# A minibinder on a strand edge of Saccharothrix immunity protein 35

The surface this binder covers combines an exposed strand edge, a polar loop leading into that strand, and a hydrophobic patch where the strand meets a short helix. It belongs to immunity protein 35 of a polymorphic toxin system from Saccharothrix. Nothing here has been assayed: the structures and the effects on binding are all model predictions.

Target sequence, possibly one domain of the protein: MTATLADEVPEPGGSTSFAEAEFEALIQGILKEDPPRLFAIVEEYGEREDAHVGAWGLAFSDHAEVITTEGTLRVGTQSADSALRFFKAPNITPRVVWADGLDDTWSGVTR

Starting binder, 65 residues: SNFSIAVDMEREELRAMIRLVRRYLERGKKNDEEVFEEAREVLKPFNGFSERELRILIKILMALL

Folding the sequences together gives this model.
């Protein structure tokens, strides 16, 4: 009687839920390390007469990416603030508005 | 220059915009409204490229070139 232990390998997939939980935790950790911040460039017309969203952007730790609401222009800059100069126009004052948390409709748990 | 741009514009139109902005800069003009008025007349039929975006593009090109 000669037993060969190697030829009784269990087929994969039977006990992978622990490995999946570890992988999901890894993913959550990656997302939390340095997530970008969502912002809008809001164009104020006159002196508080009207306002429109002129662009949306993501601010990373060392650069920002901004896309006009029309969707045909994208500009990469060093920061959200450094993009503002491109949106200046007569009677228009642009500003950065951080939107990460502006809309809490998905947050049923406020606290 | 510490910024970049991507534009959904026909290659020939973008090249025309670059040439216009370079000519303006070579003449020492710093008024991007004059560039905008000239560009609007030259590139009047834009598909999906608003006058607002044209103003923004001109400011970006003036800073880049």
């Amino acid at each position: 009687m000669t037993a060969t232990l190697a030829d009784e390998v269990p087929e994969p997939g039977g006990s992978t839920s622990f490995a999946e939980a570890e992988f999901e935790a890894l993913i959550q950790g990656i997302l939390k390390e340095d997530p970008p911040r969502l912002f809008a460039i809001v164009e104020e017309y006159g002196e508080r007469e009207d306002a429109h969203v002129g662009a949306w952007g993501l601010a990373f730790s060392d650069h920002a990416e901004v896309i006009t609401t029309e969707g045909t222009l994208r500009v990469g800059t060093q920061s959200a603030d450094s993009a503002l100069r491109f949106f200046k126009a007569p009677n228009i004052t642009p500003r950065v508005v951080w939107a990460d948390g502006l809309d809490d409709t998905w947050s049923g748990v406020t606290r | 220059s510490n910024f970049s741009i991507a534009v959904d514009m026909e290659r020939e139109e973008l090249r025309a915009m670059i040439r216009l902005v370079r000519r303006y800069l070579e003449r020492g003009k710093k008024n991007d409204e004059e560039v905008f008025e000239e560009a609007r007349e030259v590139l009047k039929p834009f598909n999906g490229f608003s006058e607002r975006e044209l103003r923004i593009l001109i400011k970006i090109l003036m800073a880049l070139l």

Binder residues S4, A6 and D8 pair through their backbone with the target's G76, R74 and T72. The binder's helix 3 lies alongside, presenting R52 and E53 to the target's T68–T72 stretch, and I56, L57 and I60 to the patch formed by target L73, V75, F86 and F87. Each candidate carries several binder mutations and is compared with the running best, initially this starting design.

## Helix 3 and the polar loop

Changing R to K at position 52 and E to M at position 53 is likely detrimental to binding, relative to the running best. R52 bridges target E43 and E70 and hydrogen-bonds to T69 and the G54 backbone, while E53 bonds to target T68 and T72. The new complex cannot be modelled reliably, but lysine offers fewer donors and methionine is essentially nonpolar, so this network probably suffers.

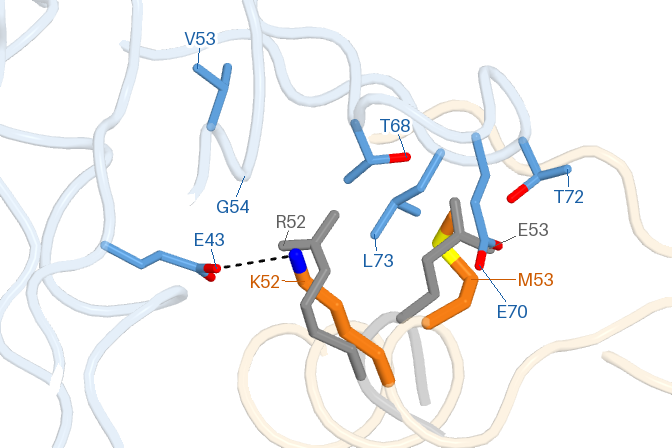
R to K at position 52 and E to M at position 53 near target E43, T68, E70 and T72, with old side chains gray, new ones orange and target residues blue. These views use one predicted model apiece and draw its polar contacts as dashes; the discussion ignores those that don't recur across predictions.

With E to L at position 33, E to R at position 53 and I to V at position 56, the binder is predicted to grip worse. Arginine might seem a better neighbor for the acidic target E70, but it gives up the threonine hydrogen bonds and rests against target L73. The shorter V56 loses target F86, and position 33 loses a marginal contact with target P90. A new salt bridge from binder R55 to target E43 apparently does not compensate.

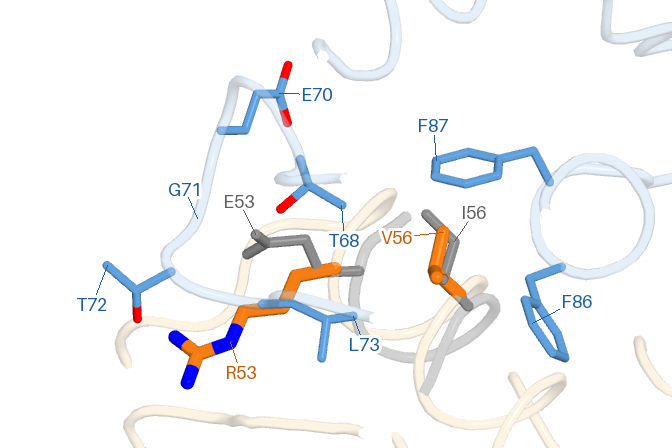
E to R at position 53 and I to V at position 56, with target T68, T72, L73 and F86.

For S to E at position 4, E to P at position 53 and L to A at position 57, the computed verdict is unfavorable. Proline makes none of the glutamate's hydrogen bonds and may strain the helix, while alanine hardly reaches target L73. E4 keeps its backbone pairing but puts a negative charge near target E65, and binder S50 lets go of target E70.

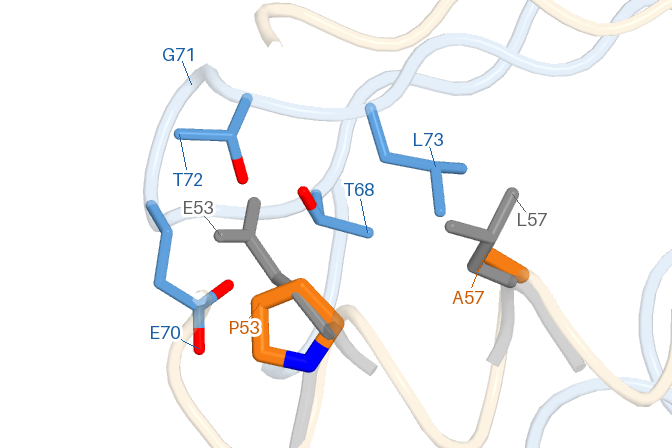
E to P at position 53 and L to A at position 57, with target T68, E70, T72 and L73.

Together, A to Y at position 6, E to R at position 53 and K to E at position 59 sharply decrease predicted affinity. No dependable binding geometry emerges. Losing the threonine bonds of E53 is a plausible cause, although A6 lay against target R74 and K59 against target F86, and those changes could contribute.

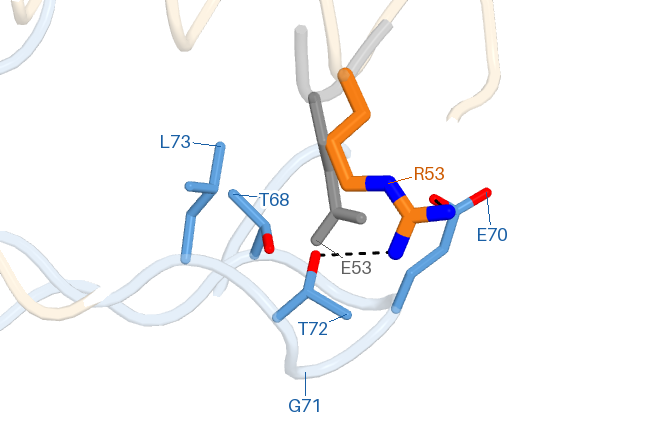
E to R at position 53, with target T68, E70 and T72.

The pair N to K at position 2 and I to M at position 56 is likely to weaken binding. K2 only grazes target Q78, where asparagine sat closely. M56 keeps target L73 and F87 but trades F86 for T68, suggesting that a flexible chain fills this hydrophobic site less well than branched isoleucine.

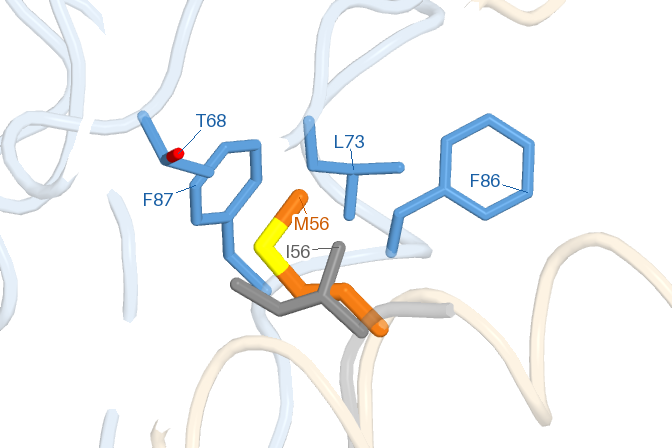
I to M at position 56, with target T68, L73, F86 and F87.

## The paired strand and the face of helix 3

With S to Y at position 4, A to Y at position 6 and S to N at position 50, the modelled grip is about the same, and the running best stands. Both tyrosines preserve the strand pairing, which depends on backbone atoms. Y4 adds a hydrogen bond to target E65, and N50 still bonds to target E70. Small packing losses, including that of position 6 against target R74, may offset the gain.

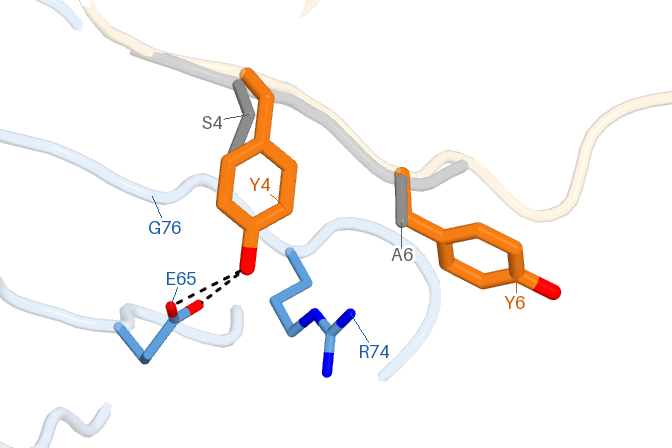
S to Y at position 4 and A to Y at position 6, with target E65, R74 and G76.

Next come D to Q at position 8, R to K at position 55 and L to S at position 57, and the predicted verdict is strongly unfavorable. D8 closed the strand pairing at target T72, L57 covered target L73, and R55 merely brushed target P90. Putting polar serine against a leucine could be costly, but the binder's placement is too uncertain to single out a cause.

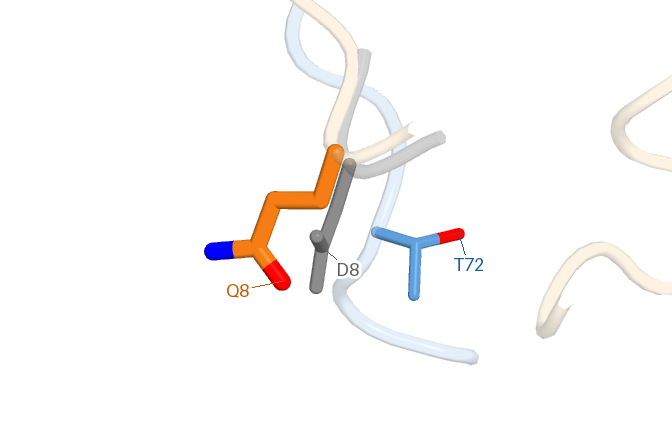
D to Q at position 8, with target T72.

The combination of R to E at position 11, K to I at position 59 and I to V at position 60 leaves predicted affinity essentially unchanged and is not kept. Position 11 has no lasting contact with the target either way. I59 meets target F86 as the lysine did, and V60 still reaches target V75 and F86, so both positions seem to accept other aliphatic surfaces.

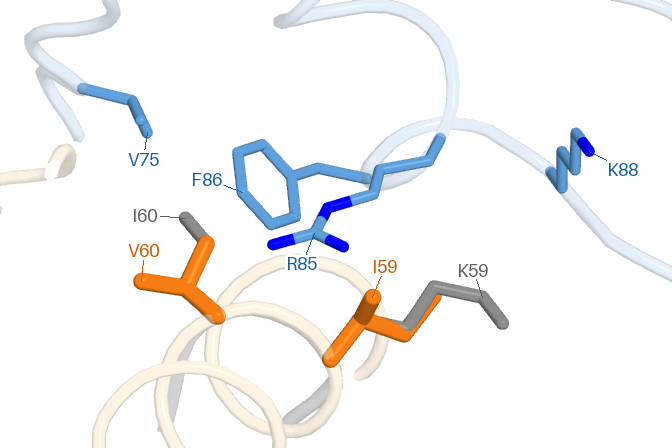
K to I at position 59 and I to V at position 60, with target V75 and F86.

Changing S to L at position 4 and E to R at position 53 is likely very detrimental to binding. The model finds no convincing way to dock this candidate. Position 4 has already accommodated tyrosine with its bond to target G76 intact, so suspicion falls mainly on the arginine and the lost threonine bonds.

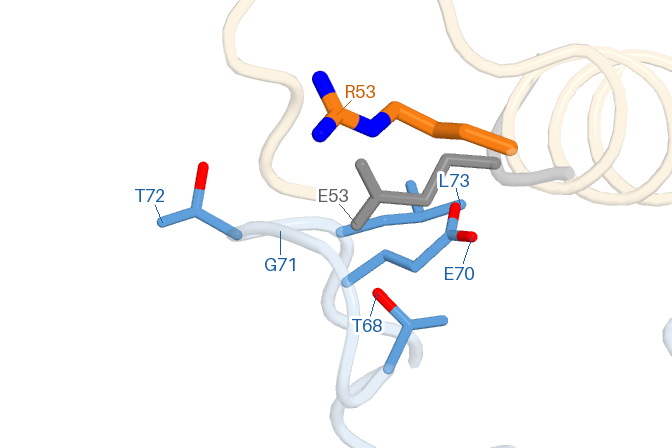
E to R at position 53, with target T68, E70 and T72.

## The hydrophobic patch and its polar borders

With F to T at position 3 and I to V at position 60, the binder is predicted to grip better, and this candidate becomes the running best. F3 lay against target T77 and F86; threonine keeps F86 and adds a hydrogen bond to target R85. Binder R52 also settles against target E43. V60 retains the isoleucine's partners and appeared earlier in a neutral candidate, which points to position 3 without isolating it.

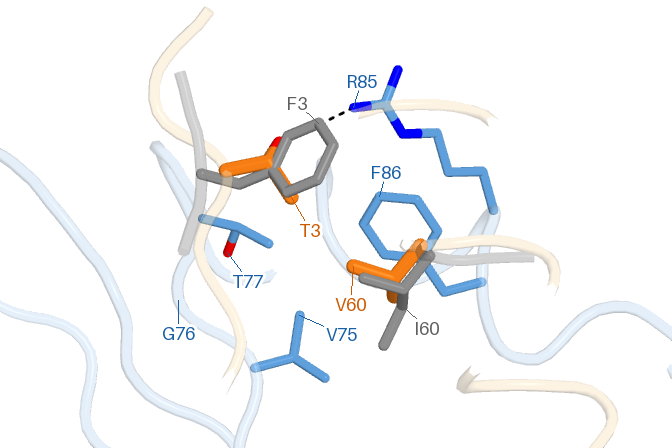
F to T at position 3 and I to V at position 60, with target V75, T77, R85 and F86.

For I to Y at position 5, D to N at position 8 and I to V at position 56, the computed verdict is a large loss. Y5 leaves target L73, N8 no longer makes the backbone bond to target T72, and V56 falls short of target F86. The strand and helix seem to loosen together.

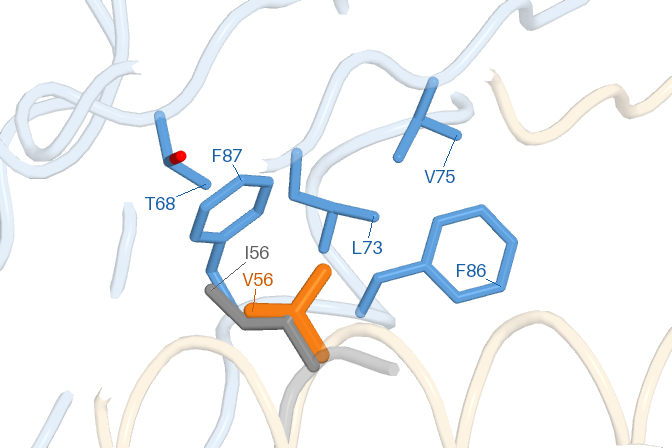
I to V at position 56, with target L73, F86 and F87.

Changing R to L at position 52 and I to V at position 56 decreases predicted affinity. Leucine fits against target E43, G54 and F87 but can make none of the arginine's salt bridges or hydrogen bonds. Binder E53 also loses its bond to the target T72 backbone. Since V56 keeps all the isoleucine's partners this time, the missing polar contacts are the likelier explanation.

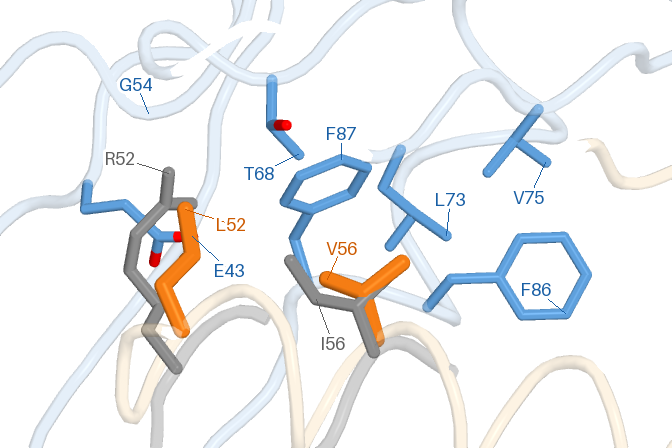
R to L at position 52 and I to V at position 56, with target E43, G54, F86 and F87.

The set N to D at position 2, T to Y at position 3 and E to D at position 53 is likely detrimental to binding. D2 stays against target Q78, and Y3 keeps the bond to target R85 while reaching T77. Aspartate still bonds to target T68 and T72 but misses the T72 backbone, and binder R52 loses its salt bridge to target E70. Reach may matter as much as charge at position 53.

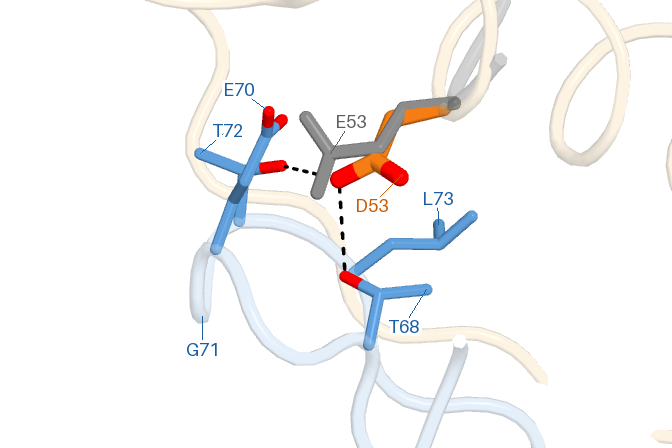
E to D at position 53, with target T68, E70 and T72.

With I to K at position 5, E to R at position 53 and V to I at position 60, the predicted grip is far worse. The complex is too uncertain for its contacts to be read. Position 60 merely reverts, so the likelier problems are a charge beside target L73 and, again, arginine facing the target's threonines.

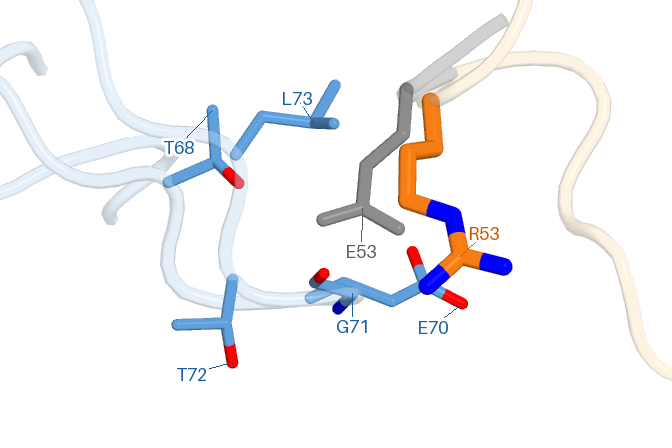
E to R at position 53, with target T68, T72 and L73.

For S to F at position 4, F to W at position 49 and E to Q at position 53, the modelled verdict is unfavorable. F4 keeps its pairing and leans on target E65, while position 49 shifts from target T72 to L73. Glutamine removes the charge repulsion with target E70 but loses the bonds to T68 and the T72 backbone, perhaps too high a price.

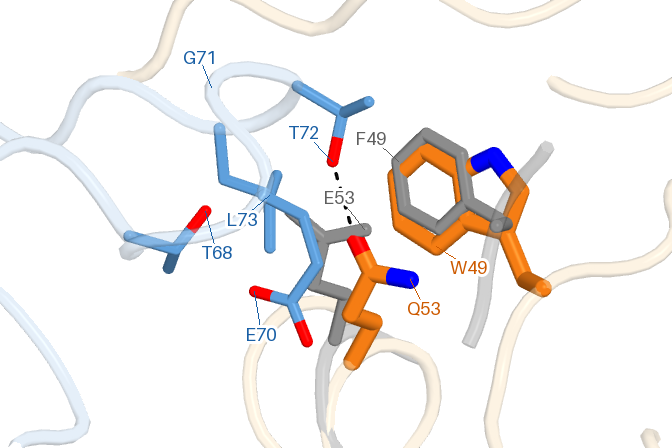
E to Q at position 53 and F to W at position 49, with target T68, E70, T72 and L73.

## Along the strand edge

Together, T to V at position 3, A to E at position 6 and A to E at position 63 increase predicted affinity, and all are carried into the running best. E6 keeps its backbone pairing and adds a salt bridge to target R74. V3 stays against target F86 but cannot hydrogen-bond to R85, which instead forms a salt bridge with binder E63. Binder I5 also reaches target V75. Matching the two arginines with acids plausibly explains the gain.

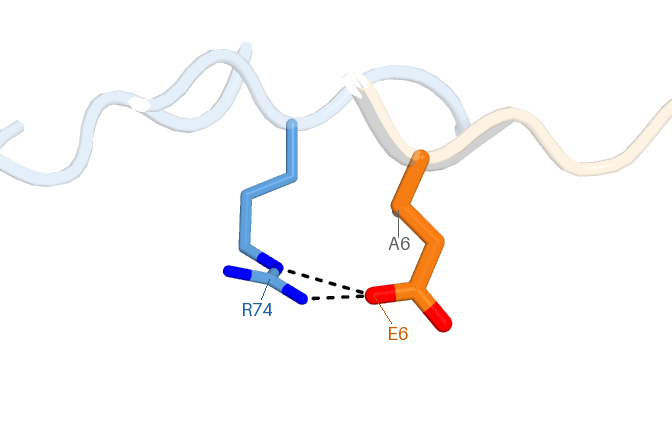
A to E at position 6, with target R74.

Changing I to Y at position 5, M to L at position 17 and E to W at position 33 is likely beneficial for binding, and this becomes the running best. The contacts do not explain it well. Y5 gives up close contact with target L73 and V75, L17 is away from the interface, and W33 touches target P90 as the glutamate did. Binder S50 and L57 do sit closer to target E70 and L73. Y5 also appeared in a much poorer candidate, so its effect may depend on context.

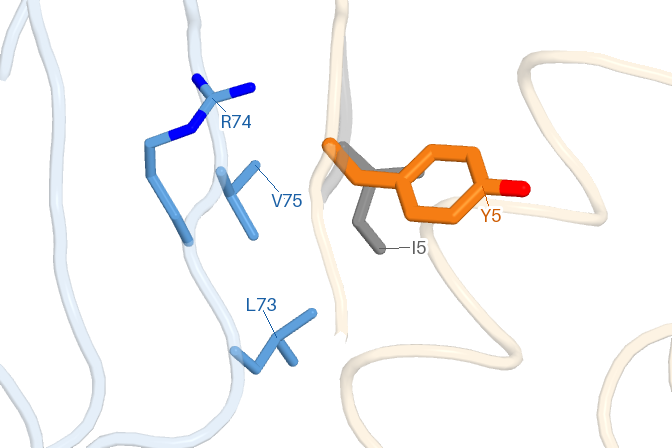
I to Y at position 5, with target L73, R74 and V75.

With V to R at position 7, D to A at position 8 and I to M at position 56, the binder is expected to grip far worse. No reliable arrangement is found. V7 and I56 both covered target L73, and D8 paired with target T72, so a large charged side chain here could disturb both the patch and the strand.

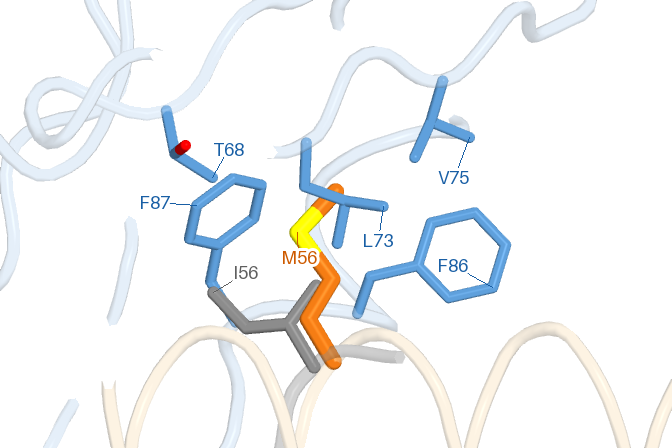
I to M at position 56, with target L73, F86 and F87.

## What this surface asks of a binder

The overall best design carries V3, Y5, E6, L17, W33, V60 and E63. It is predicted to bind far better than the start, with a confidently modelled interface.

Final sequence: SNVSYEVDMEREELRALIRLVRRYLERGKKNDWEVFEEAREVLKPFNGFSERELRILIKVLMELL

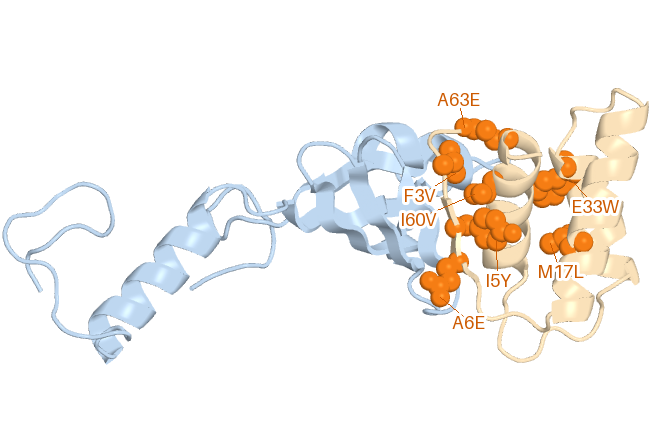
The whole final complex, with the target pale blue, the binder pale orange and side chains that differ from the start as orange spheres.

No mutation was tested alone, so these preferences are inferences. The predictions favor a binder strand that pairs at positions 4, 6 and 8 with target G76, R74 and T72. Position 4 can accommodate a larger side chain, whereas every candidate replacing D8 fared much worse.

On helix 3, they favor arginine at position 52 for target E43 and E70, and glutamate at position 53 for target T68 and T72, despite the neighboring negative charge. The hydrophobic patch suits V7, I56 and L57, with valine sufficient at positions 3 and 60. At the rim, they favor acids at positions 6 and 63, facing target R74 and R85.

The changes to avoid are replacing R52 or E53, especially with arginine at 53, shortening or unbranching I56, and putting charged or small polar side chains against target L73.